The starting design is a helical minibinder of 73 residues, set against a C-type lysozyme inhibitor domain-containing protein from Ideonella, possibly just one domain of it.

Target sequence: MNRPLLWLALAGLSFAACSGVQASSARYHCEGGLVLQADLTPRAGRVLAGQTWWAVKRLREPAVRYRDDKKIVTLAMMGRRATWQEGNGPVLNCELVQPDFPHKF

Starting binder: MTEKEIEERAKELMKEIYKIRDKAAGKNPEEIKKYIAEIEQLNNEIFKLFLHYGRPDDYDYYYKQIEEIFESL

Co-folded model of the target and the binder:
Amino acid sequence: MNRPLLWLALAGLSFAACSGVQASSARYHCEGGLVLQADLTPRAGRVLAGQTWWAVKRLREPAVRYRDDKKIVTLAMMGRRATWQEGNGPVLNCELVQPDFPHKF
Amino acid sequence: MTEKEIEERAKELMKEIYKIRDKAAGKNPEEIKKYIAEIEQLNNEIFKLFLHYGRPDDYDYYYKQIEEIFESL
């Protein structure tokens, strides 16, 4: 069994391998029905917006912001809210989805 | 967790980071890499804590301190 394939099976391998830390997930529900799945570390991550993945890096400026290398998308987080912008499009207001009920029935 | 419990846990983790910074002071670059990796694991634990509780902007206080530590090494 080839162990490198196990590393590839974990989503987000390339950015997690850079720092050796595991990404933490946050899901946002945004205006217009857009869902964001953000897998983030302190330095980098990825955001699934609709059906498109964006590789992002933490901006050094104040505020918790992540942006892709080509400066097309921006995720900005404040408390339980976030904003998402693609290109020159509208800034979408987003809200963090709480973890679901652990088990219940 | 309460806001106070979250902050106390973050302070505990930050204390550990400062201890590691002190151990790393004056070491050669290869030895410092190991300490940087340890600090980054704890940095990620602080980040995870605040992200889980919907307080990513409150993490920024720790982010800045940790960046200063990395620049000092």

The binder's second helix lies across the target's Leu40, Thr41 and Pro42 and the stretch from Gly20 to Ala26. Its third helix starts beside the target's Met77 to Gly79, then presents acidic side chains to Arg43, Arg58 and Arg60. All structures and binding outcomes here come from computation, and none has been measured.

Every swap is in the binder, and each design is built on and compared with the current lead, initially the starting design.

## Positions 63 and 64

What does Tyr63Phe + Lys64Gln do? It is predicted to boost binding. In the third helix, Phe63 keeps tyrosine's contact with the target's Arg58 and also reaches Arg60. Gln64 hydrogen-bonds to the target's backbone at Arg60 and Glu61, where lysine had no lasting partner. Shedding a positive charge near arginines may help, though either swap could be responsible. This becomes the current lead.

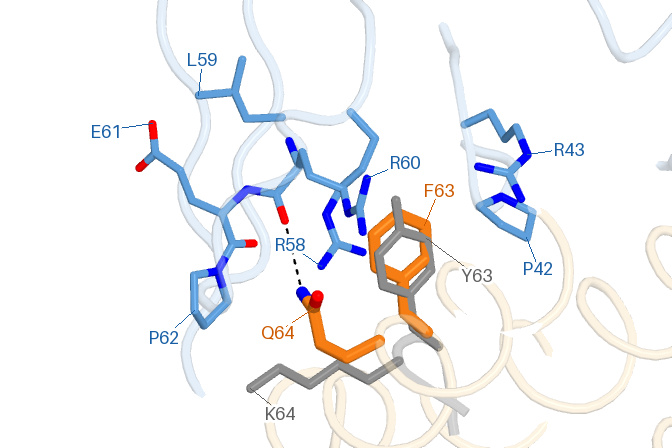
Tyr63Phe + Lys64Gln near the target's Arg58, Arg60 and Glu61, with old side chains gray, new ones orange and target residues blue. Here and below, any dashes link polar atoms that lie close in one sampled model; the text follows the consensus of the predictions, so the two can differ.

## Position 70

How does Phe70Leu fare? Predicted binding is essentially unchanged. The ring rested against the target's Arg43, while leucine only grazes it, suggesting that this contact contributes little. The current lead stays.

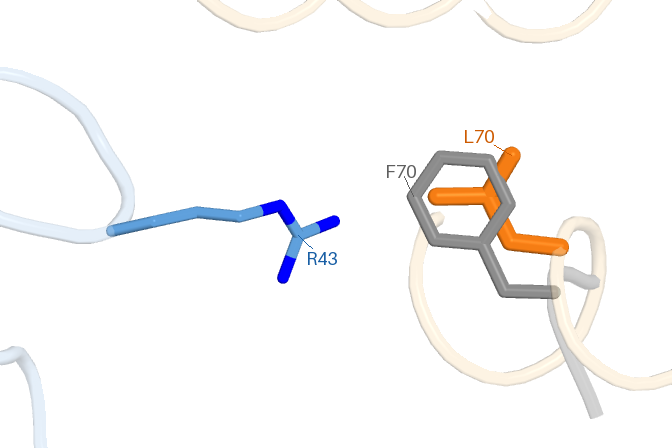
Phe70Leu beside the target's Arg43.

## Two alanines

What follows from Phe47Ala + Asp57Ala? The pair is predicted to destabilize the complex severely. Phe47 covered the target's Leu40, Thr41 and Pro42, while Asp57 touched Met78 and hydrogen-bonded to the Gly79 backbone. Alanine offers neither a broad surface nor a polar group. The variant has no reliable placement, and the two losses cannot be separated.

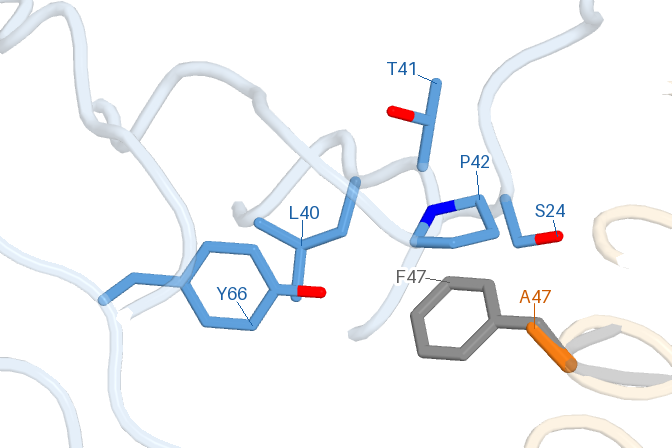
Phe47Ala, laid onto the earlier pose, with the target's Leu40, Thr41 and Pro42.

## Positions 47 and 60

And Phe47Lys + Asp60Asn? The predicted effect is strongly negative. Lysine puts a charge where the ring met a largely nonpolar patch, and asparagine cannot keep Asp60's salt bridge to the target's Arg58. Either could matter, but the binding pose is too uncertain to show new contacts.

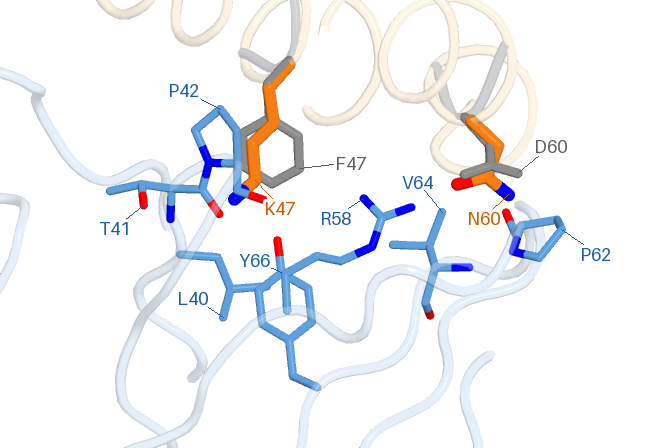
Phe47Lys + Asp60Asn, laid onto the earlier pose, with the target's Leu40, Pro42 and Arg58.

## Histidine at 63

What happens with Phe63His? It is predicted to diminish binding sharply. Histidine still meets the target's Arg58 but no longer Arg60, which also loses its links to the binder's Gln64 and Glu67. A smaller, more polar ring may support this part of the interface less well.

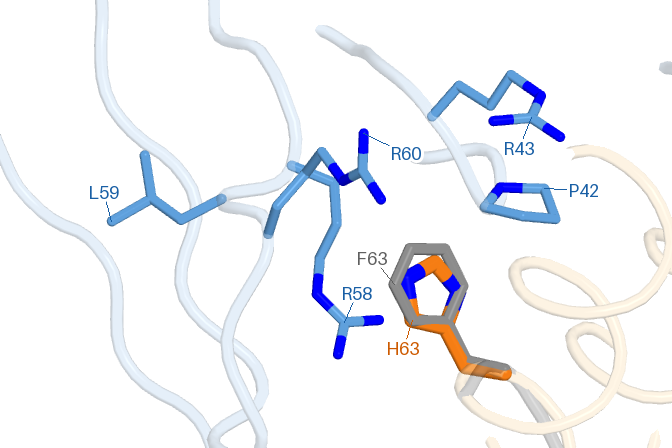
Phe63His near the target's Arg58 and Arg60.

## Isoleucine at 57

How about Asp57Ile? A large drop in binding is predicted. Aspartate touched the target's Met78 and bonded to the Gly79 backbone, whereas isoleucine finds no consistent partner. Its branched hydrocarbon side chain cannot hydrogen-bond, which probably makes it a poor match for exposed backbone.

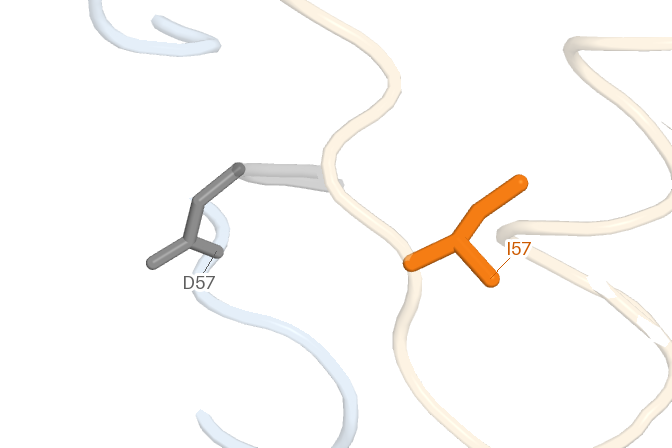
Asp57Ile, with the old binder laid onto the new pose and no target residue near enough to draw.

## Positions 67 and 71

Where does Glu67Met + Glu71Lys lead? It is predicted to destabilize the complex greatly. Glu67 formed salt bridges with the target's Arg43 and Arg60, and Glu71 with Arg60. Methionine touches both arginines without balancing their charge, and lysine hardly reaches Arg60. Making this acidic face more positive is a likely cause, though neither swap is isolated.

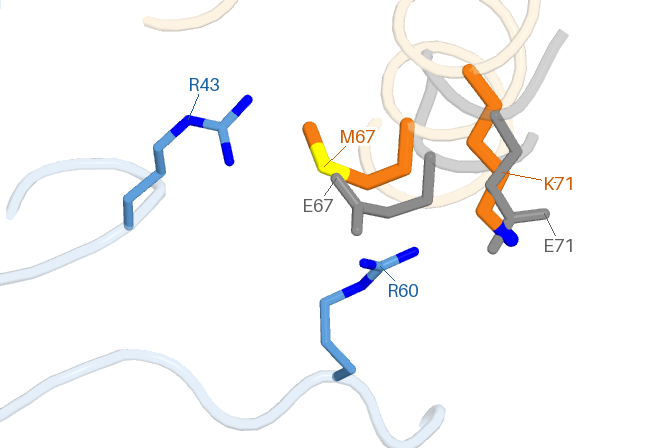
Glu67Met + Glu71Lys with the target's Arg43 and Arg60.

## Along the second helix

What comes of Glu40Leu + Tyr53Ala? Predicted binding falls steeply. Leucine cannot reproduce Glu40's salt bridge to the target's Arg43, and alanine removes the ring that lay against the target's Lys104. No dependable pose emerges, leaving each swap's share open.

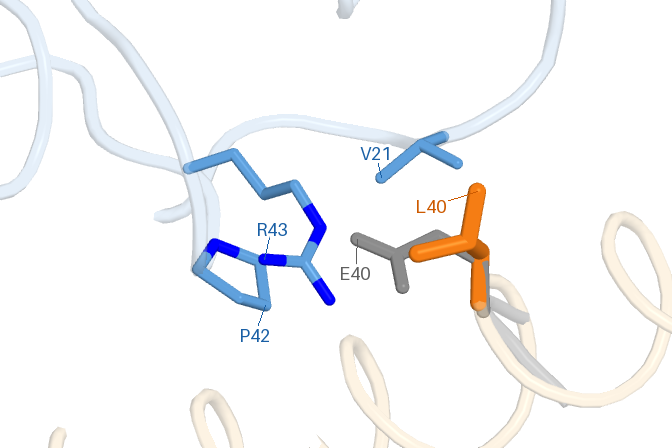
Glu40Leu, laid onto the earlier pose, near the target's Val21, Pro42 and Arg43.

## Position 44

What does Asn44Tyr bring? Its predicted effect is heavily negative. Tyrosine keeps the hydrogen bond to the target's Gln22 backbone and the contact with Pro42, but trades Val21 for Thr41. The binder's Gln41 also loses its bond to the target's Gly20 backbone. The ring may be too bulky for this loop.

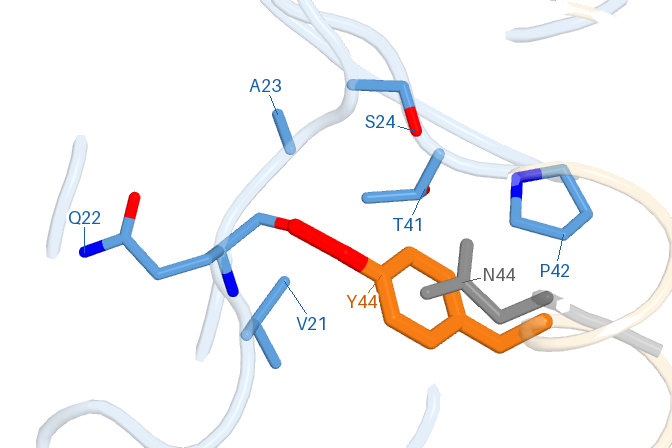
Asn44Tyr among the target's Val21, Gln22, Thr41 and Pro42.

## Positions 59 and 60

What if the swaps are Tyr59Glu + Asp60Ala? Together they are predicted to stabilize the complex. The salt bridge to the target's Arg58 moves from position 60 to position 59, where tyrosine had only skimmed the surface. The binder's Pro56 gains contact with the target's Met78, and Phe63 with Pro42.

Ala60 largely gives up the target's Pro62 and Val64, while the binder's Asp57 and Gln64 lose their bonds to the Gly79 and Arg60 backbones. Better seating of the helix may outweigh those losses. Both swaps enter the current lead.

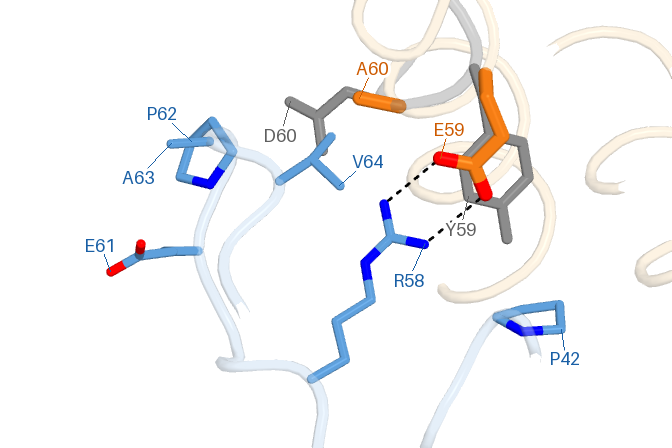
Tyr59Glu + Asp60Ala near the target's Arg58, Pro62 and Val64.

## Positions 40 and 47

How does Glu40Tyr + Phe47Leu compare? It is predicted to diminish binding greatly. Tyr40 adds contacts with the target's Val21 and Pro42 and hydrogen bonds to Thr41 and the Arg43 backbone, but forfeits the salt bridge. Leu47 touches the same residues as phenylalanine, while the binder's Pro56 and Phe63 lose their recent gains. The missing charge, the smaller side chain at 47, or both could be responsible.

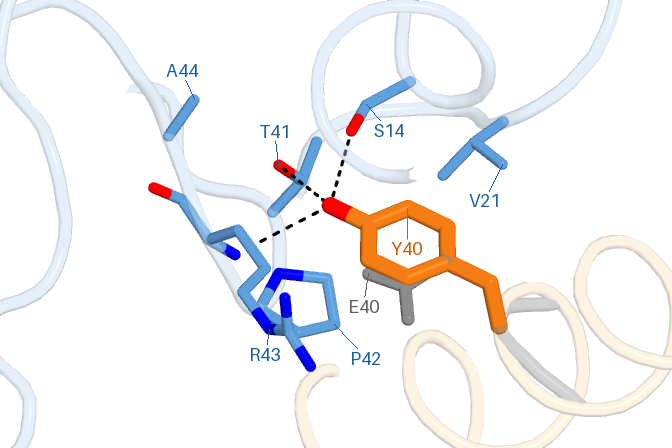
Glu40Tyr near the target's Val21, Thr41 and Arg43, with the old binder laid onto the new pose.

## Position 70 revisited

What does Phe70Leu do in this new setting? Now the predicted effect is positive. Both side chains merely brush the target's Arg43, so the contacts do not explain the gain. Leu70 joins the current lead, a reminder that a swap's effect can depend on the rest of the binder.

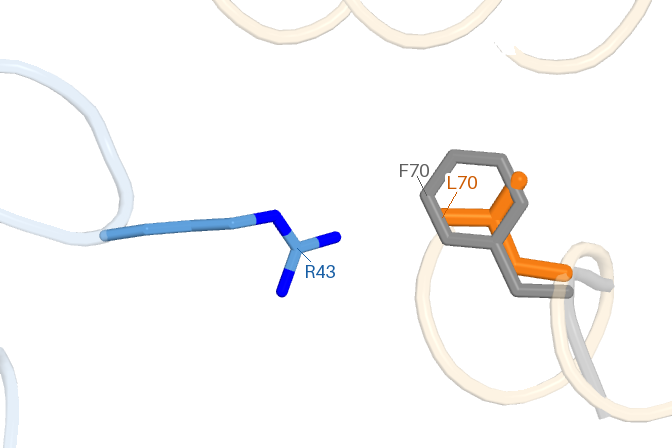
Phe70Leu by the target's Arg43, with the old binder laid onto the new pose.

## Positions 53 and 57

What about Tyr53Ala + Asp57Glu? This pair is predicted to boost binding. Position 53 stays at the fringe of the target's Arg80. Glu57 recovers the contact with the target's Met78 and the bond to the Gly79 backbone that aspartate had lost. Its extra methylene plausibly supplies the reach, although Ala53 may contribute too. Both swaps are carried forward.

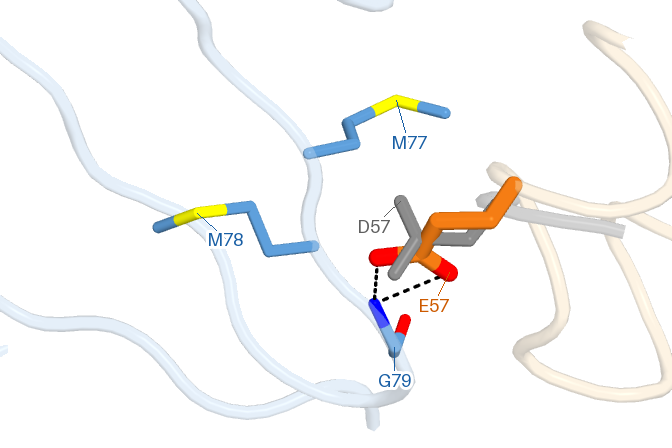
Asp57Glu beside the target's Met77, Met78 and Gly79.

## Positions 32 and 43

What is the effect of Ile32Lys + Asn43Asp? The complex is predicted to be much less stable. Position 32 stays off the interface. The binder's Asp43 keeps asparagine's contact with the target's Pro42 and gains a salt bridge to Arg43, but the pose shifts. The binder's Glu40 loses its own bridge to that arginine, and Lys48 and Leu51 leave the target's Ser24 and Ala26. The acids may compete, or Lys32 may disturb the binder's fold.

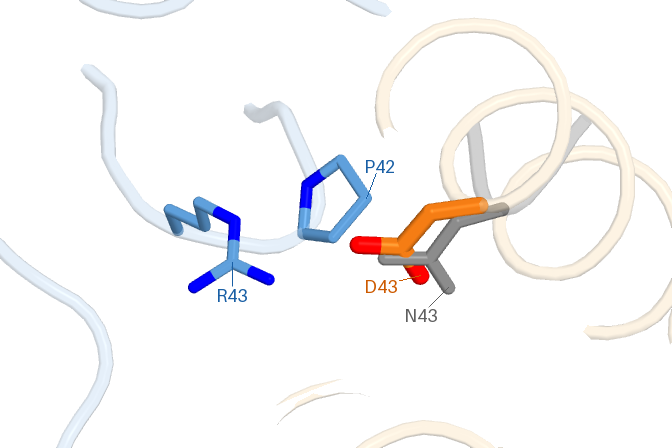
Asn43Asp with the target's Pro42 and Arg43.

## Positions 51 and 57

How does Leu51Phe + Glu57Asp turn out? Its predicted effect is negative. Phe51 retains the target's Ser24, Ala26 and Met77 and adds Ser25 and Leu40, but the binder's Lys48 loses Ser24. The shorter Asp57 again falls away from the target's Met78 and Gly79. That fits a need for reach at 57, though the larger ring could also be at fault.

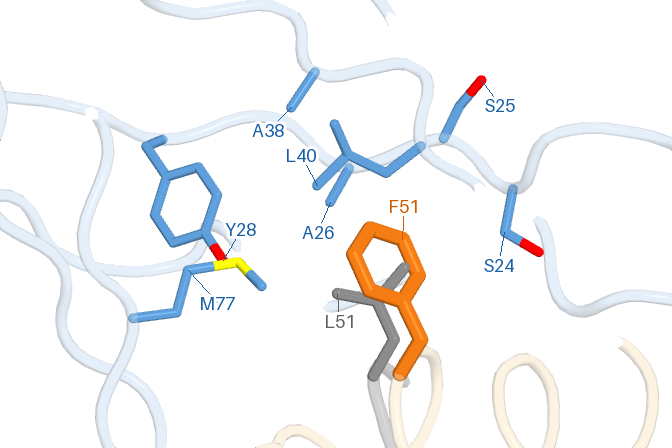
Leu51Phe among the target's Ser24, Ser25, Ala26, Leu40 and Met77.

## Positions 36 and 63

What changes with Ile36Val + Phe63Met? Predicted binding stays about level. Neither residue at 36 engages the target. Met63 keeps the target's Pro42 and Arg43 while giving up Arg58, suggesting that a flexible nonpolar chain can stand in for the ring. The current lead is retained.

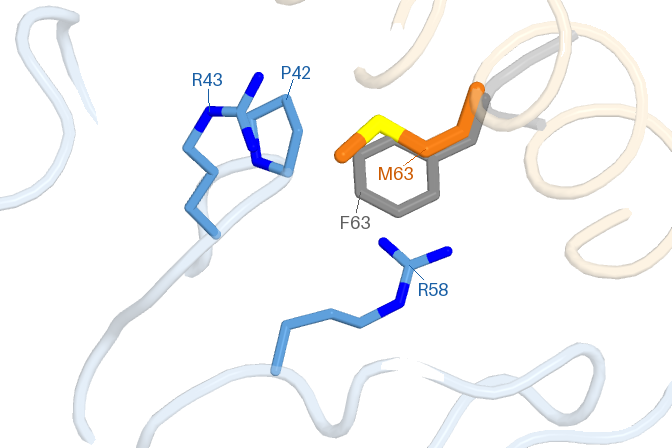
Phe63Met near the target's Pro42, Arg43 and Arg58.

## Alanine at 51

What results from Leu51Ala? It is predicted to destabilize the complex. Leucine spanned the target's Ser24, Ala26 and Met77, and alanine holds none of them. The binder's His52 picks up Ser24, apparently too little to replace the lost nonpolar contact.

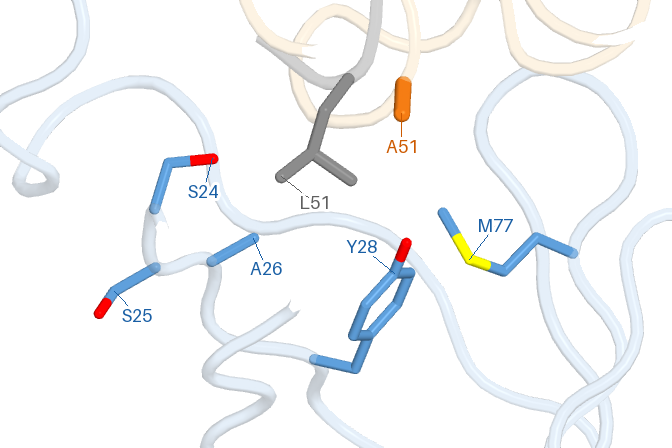
Leu51Ala facing the target's Ser24, Ala26 and Met77.

## Position 71

What does Glu71Phe do? The predicted effect is roughly neutral. Phenylalanine drops glutamate's links to the target's Arg3 and Arg60, and the binder's Glu67 also loses its bridge to Arg60. Those interactions seem dispensable here, and the current lead stands.

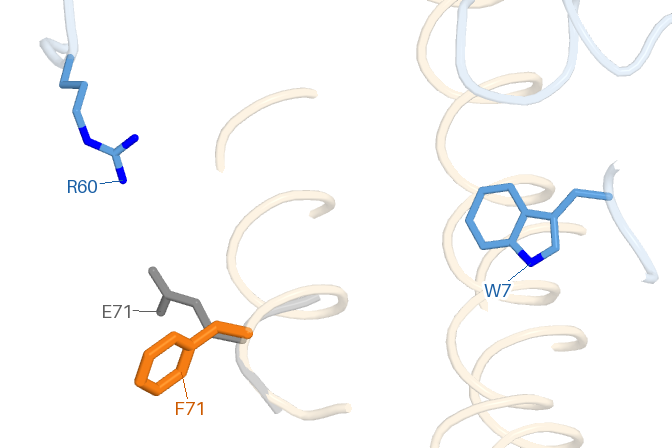
Glu71Phe with the target's Trp7 and Arg60.

## What this target wants

The best design overall carries Tyr53Ala + Asp57Glu + Tyr59Glu + Asp60Ala + Tyr63Phe + Lys64Gln + Phe70Leu. It is predicted to bind far better than the start, with a confidently modelled interface.

Final binder: MTEKEIEERAKELMKEIYKIRDKAAGKNPEEIKKYIAEIEQLNNEIFKLFLHAGRPEDEAYYFQQIEEILESL

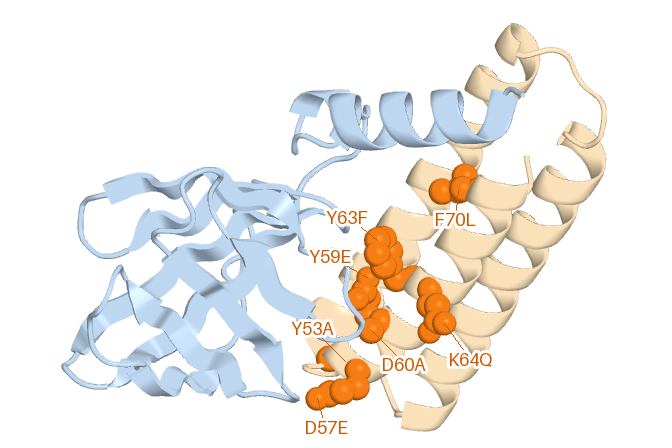
The final complex, with the target pale blue, the binder pale orange and side chains that differ from the start as orange spheres.

The predictions favor a nonpolar center on the binder: Phe47 over the target's Leu40 to Pro42 and Tyr66, Leu51 against Ala26 and Met77, and phenylalanine or methionine at 63 near Pro42. Every replacement of Phe47 fared badly, though always alongside another swap.

Around that center, they favor the binder's Glu40 and Glu67 facing the target's Arg43, and Glu59, together with Ala60, facing Arg58. Target backbone appears best served by polar side chains of suitable length, with the binder's Asn44 at Gln22 and Glu57 at Gly79. Binder positions 70 and 71 look more forgiving, with a context-dependent preference for leucine at 70.

The predictions discourage tyrosine at 44, alanine at 51, isoleucine at 57, histidine at 63, and making the arginine-facing surface more positive. They also warn against pursuing extra contacts for their own sake, since several designs gained new ones while disturbing others and lost predicted binding.